Target, an aminomethyltransferase from Alphaproteobacteria: MSELKQTQLHARHVAAGAKMVPFAGYEMPVQYPLGIMREHLHTREKCGLFDVSHMGQCFIIADDGTFVTAAKALEKLVPADIQSLEPGQQRYSQFLNKDGGILDDLMISRLCLDGHEHWLYLVVNAGCKHQDYAHLEKHLPDGIKLSIKDDSISLIALQGPKAADVLGDMAPALKDLTFMTHTDLPVGKNDIWCHVSRSGYTGEDGYELAVKHEDVDRFVEEMLEYKDVELIGLGARDSLRMEAGLCLYGHDIDTTVSPIEAGLIWSVPKHRRNGGDYFGAARIKADIADKQSKRLVGILPEGRAPAREHTEIQDLDGNTIGEITSGGFGPSVGGPVAMGYVARSHIKAGKDLNLIVRGKARPAKVVKLPFVPHNYHRG

Starting minibinder, 66 residues: MPELLRDPEAVEALREILRDLDREDAEEVVGQIFGFRASRRMRRVYGEPEEEDVREVEEILRFLRG

The predicted pose of the binder on its target:
């Protein structure tokens, strides 16, 4: 039996009464005594504090000291425009294999810290991080350094409508930060240096913070002094992202689908949609042109019965047209929510379909994502 | 018993959520809401359930439907 890794906050999770489960090689909190439903609702109503230190982190740095060299190198591996990032901006993208299948999704930042504006900072999924590091090592050209930070930097998130009040009290400049931008500064009464982005995985306003391992527990202790802050486990993280219509790698996206099929065309700039010298360019172009290709959509079951991952989707004539990839109870929606791929004929919101559960058809409808409106702070 | 079940308004909301669900669907909802690995989703994400997880889902369901 392999031993599970622990984050720097592990003792705090246990002391707070968390139910600990294995996830991506780590022992992680799935919930606290408050429970998944209340953790979810607390995040939507106030703000929740998440430990996401199991995710992967790295820097990409060109030896020649320029941003453009690192950005061009990374643009071979992702469909996003990296060269256009200004210092302090970040962008969502995907690593693609040569066939255009998704290897992982990730956040890519251009640092704004003085002397470091040529650095790219990547945050990748916990379950994919070792393959992502290997992919980067294999395909980045000579003269580009990969610096992995999993063992020295912790990641936390504070998400919800009160997050800006809490972090703005701890560092007033953070109230001015806008969605998908970041800054580096001392935060809180102990002047703990943080990399802080205004971004998240909940659909709510909120922040994600990179903090040194040796500082993170003391930093979290200060955050928990605020009455609006509660610890949130992985269970609520999943229900929150699902209601927000956000993909989970290994469920809604994997190597069998392209960004176009997954409804992520918005992450591919127009000038990169018609080919180019990057992994997956031909598949992206083809899938945009293909009038028959499947698409990831929101699916709303018509009753209270849950939708399950891998549930067969049929049209009303009994033909198989797709499959559920995420399904669960949405506490804010007050009922089941799901995401799944459907044939091109059934992608329009309002289309009727059947979910086949234990041999019986259960009615459902295609809906436009997200199930709960996003509340990002765009300024 | 989870702390959520100490709140009468939460219990009433949960009973409404579970109303008219068959046993298998009700177990799935309880497993997802309370984070037990007994549900298919929790097992896939977090591994196989312990006997305690299964027993807790059954106990919660009896409480909500009794």
């Amino acid at each position: 039996m392999s031993e599970l890794k622990q984050t720097q906050l592990h003792a705090r999770h246990v002391a707070a009464g968390a139910k600990m489960v294995p996830f991506a090689g780590y022992e992680m909190p799935v919930q606290y005594p408050l429970g998944i439903m209340r953790e979810h609702l607390h995040t939507r109503e106030k703000c929740g504090l998440f430990d996401v230190s199991h995710m992967g982190q790295c820097f990409i740095i060109a030896d020649d000291g320029t941003f453009v060299t690192a950005a061009k190198a990374l643009e071979k591996l992702v469909p996003a425009d990296i060269q256009s990032l200004e210092p302090g901006q970040q962008r969502y993208s995907q690593f693609l294999n040569k066939d255009g299948g998704i290897l992982d999704d990730l956040m890519i930042s251009r640092l704004c810290l003085d002397g470091h504006e040529h650095w790219l900072y990547l945050v990748v999924n916990a379950g994919c991080k070792h393959q992502d590091y290997a992919h980067l090592e294999k395909h980045l050209p000579d003269g580009i350094k990969l610096s992995i930070k999993d063992d020295s930097i912790s990641l936390i998130a504070l998400q919800g409508p009160k997050a800006a009040d809490v972090l703005g009290d701890m560092a007033p400049a953070l109230k001015d930060l806008t969605f998908m931008t970041h800054t580096d500064l001392p935060v809180g009464k102990n002047d703990i240096w943080c990399h802080v982005s205004r971004s998240g995985y909940t659909g709510e306003d909120g922040y994600e913070l990179a903090v040194k391992h040796e500082d993170v527990d003391r930093f979290v202790e200060e955050m928990l002094e605020y009455k609006d802050v509660e610890l949130i486990g992985l269970g609520a993280r999943d229900s929150l992202r699902m209601e927000a219509g956000l993909c989970l790698y290994g469920h809604d996206i994997d190597t069998t689908v392209s960004p176009i099929e997954a409804g992520l065309i918005w992450s591919v700039p127009k000038h990169r949609r018609n080919g180019g010298d990057y992994f997956g360019a031909a598949r992206i172009k083809a899938d945009i042109a293909d009038k028959q290709s499947k698409r990831l959509v929101g699916i709303l079951p018509e009753g209270r019965a849950p939708a399950r991952e891998h549930t067969e989707i049929q049209d009303l004539d009994g033909n198989t047209i797709g499959e559920i990839t995420s399904g669960g109870f949405g506490p804010s929606v007050g009922g089941p929510v799901a995401m799944g791929y459907v044939a091109r004929s059934h992608i329009k919101a309002g289309k009727d379909l059947n979910l086949i559960v234990r041999g019986k058809a259960r009615p459902a409808k295609v809906v436009k994502l997200p199930f709960v409106p996003h509340n990002y702070h765009r300024g | 018993m989870p702390e959520l079940l100490r709140d009468p308004e939460a219990v009433e909301a949960l009973r409404e959520i579970l109303r008219d669900l068959d046993r298998e669907d009700a177990e799935e909802v309880v497993g997802q809401i309370f984070g037990f690995r007994a549900s298919r989703r929790m097992r896939r994400v977090y591994g196989e359930p312990e006997e305690e997880d299964v027993r807790e889902v059954e106990e919660i369901l009896r409480f909500l439907r009794g």

The site on the target was rich in positive charge, including K19, R38, R304, R308, R358 and R362. It also offered nonpolar side chains, such as F23, M37, P306 and F329, and the acidic D238 and E309. All structures here were computed, and every verdict on binding came from a prediction, not a measurement.

The first mutant was R40→H, in helix 3 of the binder, where the arginine sat close to the like-charged target R308. The modelled interface improved greatly over the start. The histidine packed against target R308 and E309, and being shorter and mostly neutral, it probably relieved the repulsion while still covering that surface. This mutant became the current lead.

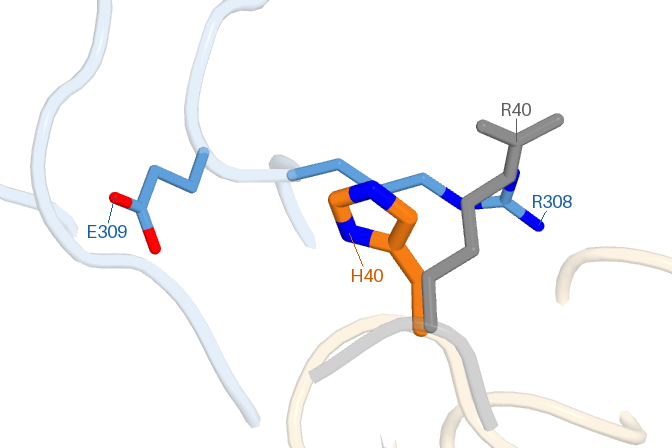
R40→H beside target R308 and E309, with the old side chain in gray, the new one in orange and target residues in blue. Only one of the repeated predictions is pictured each time, with dashes for its possible hydrogen bonds; the discussion ignores those that don't recur across predictions.

E24→D shortened an acid in binder helix 2 that lay against target R358 and formed a salt bridge with it. Computed binding went down, so E24 stayed. Aspartate preserved the salt bridge but lost the packing, which suggests that glutamate's extra methylene mattered alongside its charge.

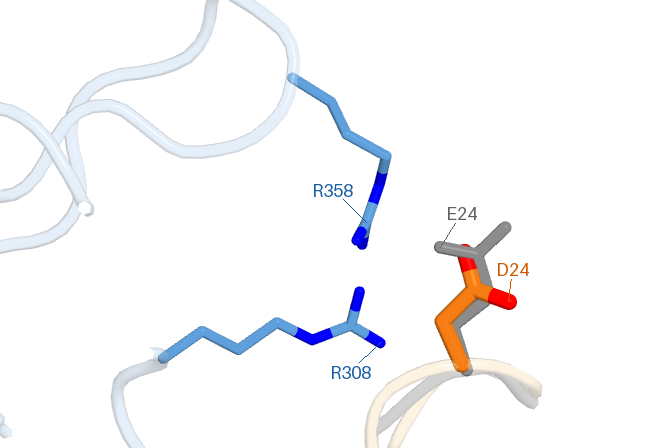
E24→D with target R308 and R358.

In binder helix 1, A13→R put a long, charged side chain where alanine had made no consistent target contact. The calculation disfavored it, and it was dropped. The arginine hydrogen-bonded to the backbone of target P331, but binder E16 lost its salt bridge to target R304. Extra positive charge may have been a poor match for this basic surface.

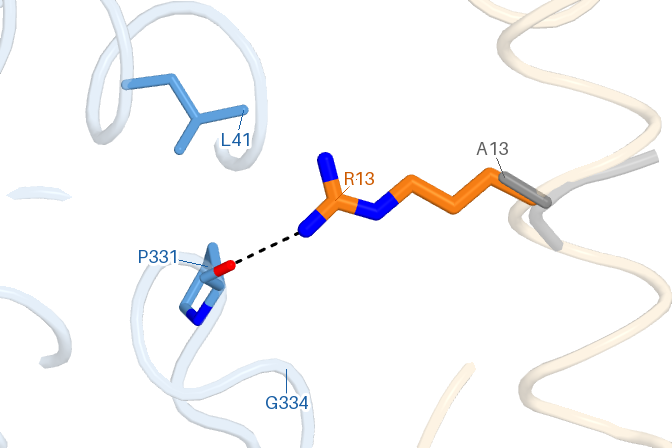
A13→R with target L41, P331 and G334.

M42→R replaced a methionine in binder helix 3 that only grazed target V30. The modelled interface deteriorated, leaving the current lead in place. The arginine found no steady partner, and binder H40 lost its packing against target R308 and E309. The methionine may therefore have helped to position the helix.

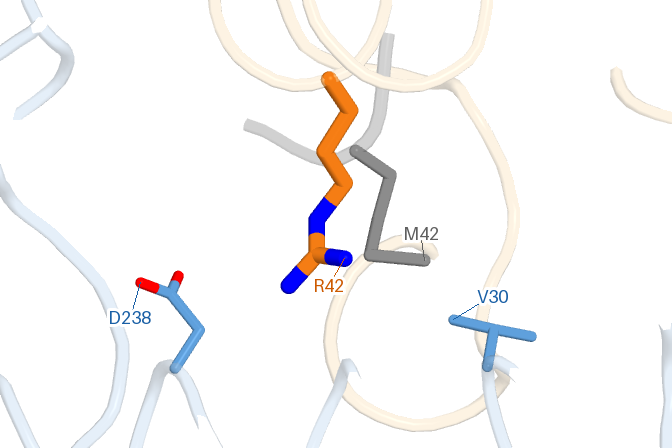
M42→R with target V30 and D238.

Further along that helix, V45→L enlarged a side chain that rested on target F23. Computed binding went up, and the replacement joined H40 in the current lead. Leucine packed against target D238 and H251 instead, while binder Y46 gained a hydrogen bond to the backbone of target L234. Leucine's longer reach and greater preference for helices plausibly outweighed the contacts lost elsewhere.

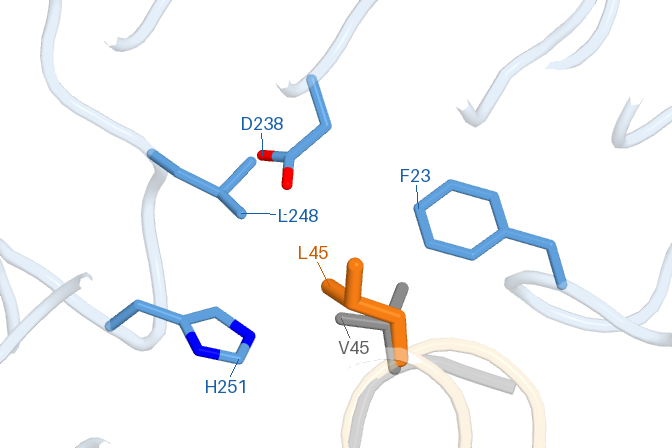
V45→L with target F23, D238, L248 and H251.

I33→V trimmed a residue in binder helix 2 that touched both target M37 and F329. Computed binding was essentially unchanged, and isoleucine was retained. Valine still reached M37 but no longer F329, so that particular contact appeared to contribute little.

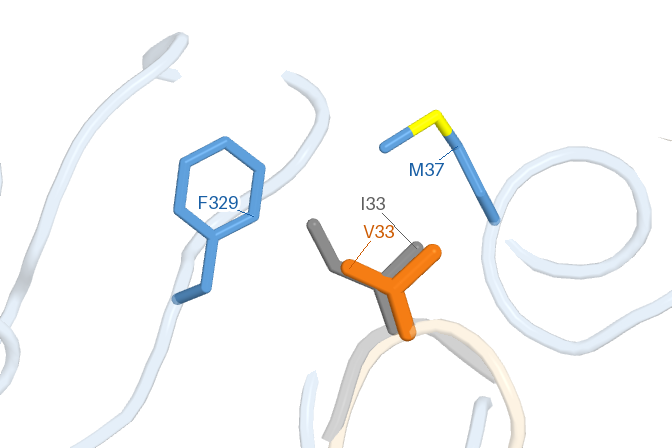
I33→V with target M37 and F329.

R37→Y put an aromatic ring into a binder loop, where arginine had only brushed target V21 and P22. The mutant was strongly disfavored by the calculation and was set aside. Tyrosine packed against V21, and the contacts did not explain the large drop.

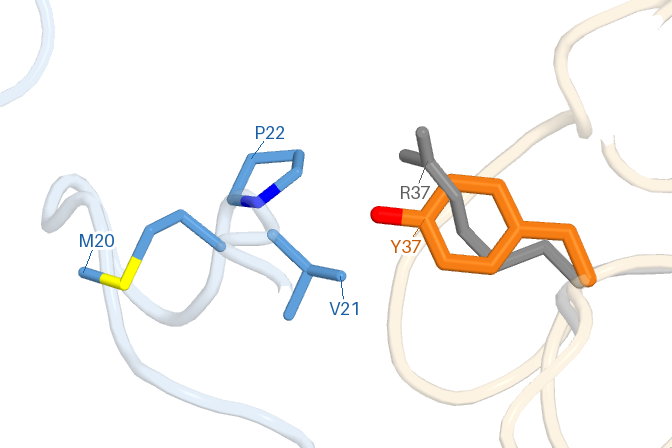
R37→Y with target M20, V21 and P22.

L21→P altered the loop between binder helices 1 and 2, where leucine lay against target A305. The modelled interface deteriorated sharply, so leucine stayed. Proline made no lasting target contact, and farther away, binder R41 lost its salt bridge to target E309 and binder R44 its packing against target H251. Proline restricts the backbone and lacks an amide hydrogen, so it may have reshaped the loop and shifted how the binder sat.

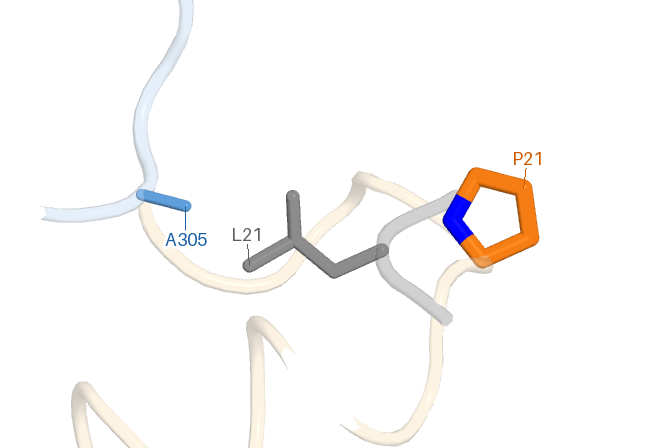
L21→P with target A305.

G35→E added an acidic side chain to a binder loop residue whose backbone hydrogen-bonded to target K19. Computed binding went down steeply, and the current lead stood. The glutamate packed against K19 and formed a salt bridge with it, and its neighbors gained contacts too. However, binder D53 lost its own bridge to K19, and binder Y46 lost its packing against target V30 and its hydrogen bond to target L234. Glycine probably allowed a loop shape that kept those partners aligned.

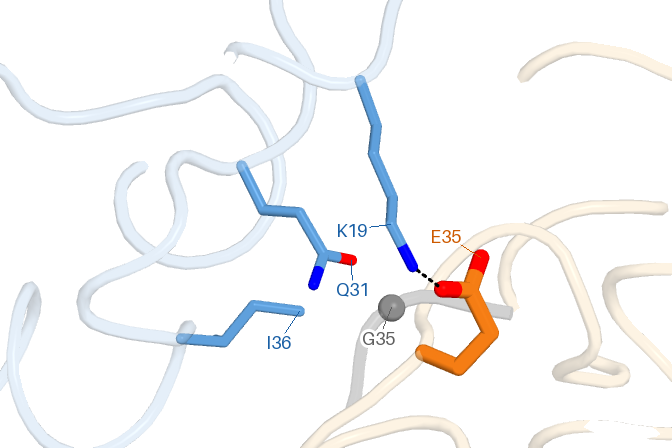
G35→E with target K19, Q31 and I36.

Next door in the binder, F36→I exchanged a ring that lightly touched target K19 for a branched aliphatic side chain. The calculation favored this mutant, which became the current lead, still carrying H40 and L45. Isoleucine also made only glancing contact with K19, but binder E56 gained a salt bridge to that lysine. The benefit may have been indirect, through the way the loop and helix 4 settled.

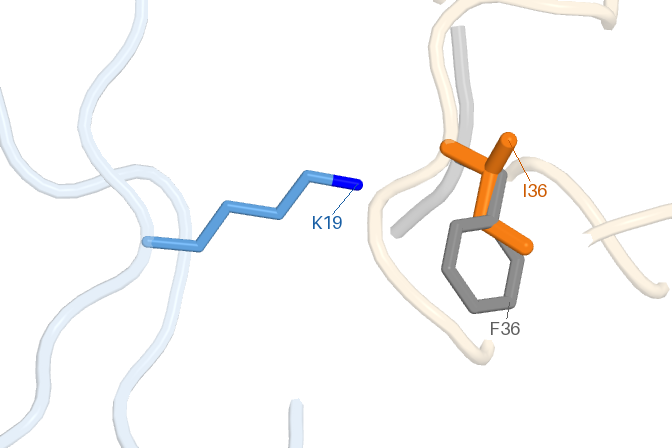
F36→I with target K19.

Q32→E turned an amide in binder helix 2 into an acid of similar size. The glutamine had packed against target F329 and hydrogen-bonded to its backbone. The modelled interface deteriorated markedly, and the replacement was not kept. Glutamate still made a hydrogen bond to that backbone, but packed against target G328 instead. A likely cost was stripping water from a charged group without a salt bridge to compensate.

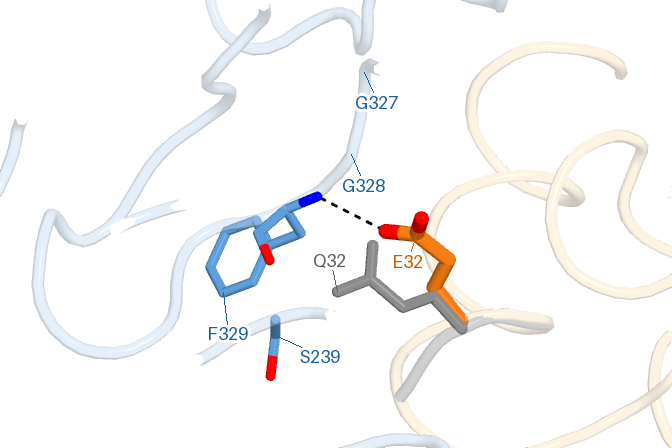
Q32→E with target S239, G327, G328 and F329.

In the same helix, D25→F removed an acid that touched target A305 and formed salt bridges with target R358 and R362. The calculation had no real preference, so D25 remained. The ring lay against target A305, P306 and R362, and binder E24 picked up a bridge to target R308. These gains seem to have roughly offset the lost charge pairs.

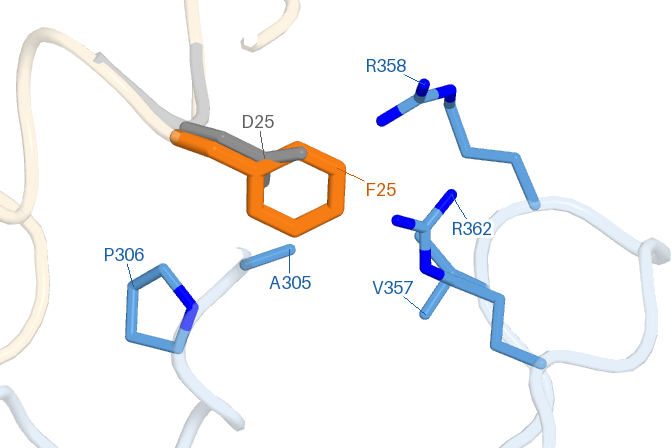
D25→F with target A305, P306, R358 and R362.

Near the binder's N-terminus, L4→E placed an acid where leucine had leaned on target R38. Computed binding held about level, and the current lead was unchanged. Glutamate only skimmed target L34, G35, M37 and R38 and formed no salt bridge, so a nearby opposite charge was apparently not enough to help.

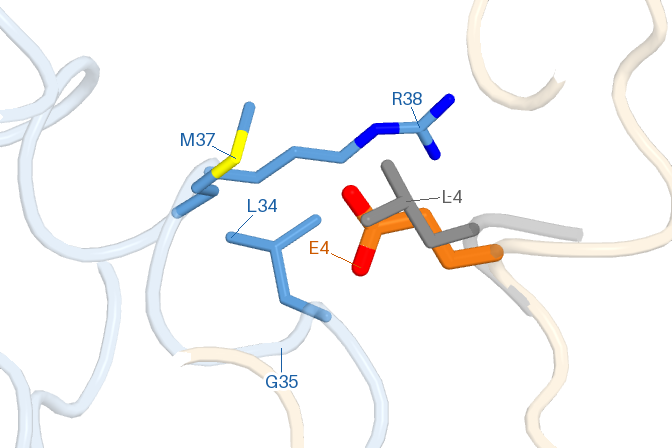
L4→E with target L34, G35, M37 and R38.

The best design of the series was R40→H + V45→L + F36→I. Its interface was predicted with confidence, and the calculation favored it over the start by a wide margin.

Its sequence: MPELLRDPEAVEALREILRDLDREDAEEVVGQIFGIRASHRMRRLYGEPEEEDVREVEEILRFLRG

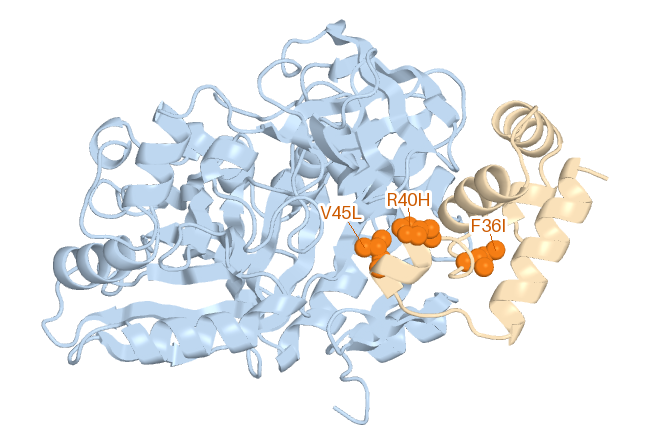
The whole final complex, with the target in pale blue, the binder in pale orange and the side chains that differ from the start as orange spheres.

For this target, the predictions favored a binder that met the basic residues with acids: D7 for target R38, E16 for target R304, D22, E24 and D25 around target R358 and R362, and D53 and E56 for target K19. Nonpolar packing came from binder I17 and I33 on target F329, L21 on target A305, and Y46 on target V21, F23, V30 and L234. Binder R41 and R44 paired with target D238 and E309, respectively. Several of these positions were never varied, so their roles rested on the modelled contacts alone.

Among the binder side chains compared, the calculation preferred histidine at 40, leucine at 45, isoleucine at 36, the longer acid at 24 and a neutral amide at 32. It tolerated glutamate at 4, phenylalanine at 25 and valine at 33. It argued against arginine at 13, 40 or 42, and strongly against proline for L21, tyrosine for R37, or glutamate for Q32 or G35.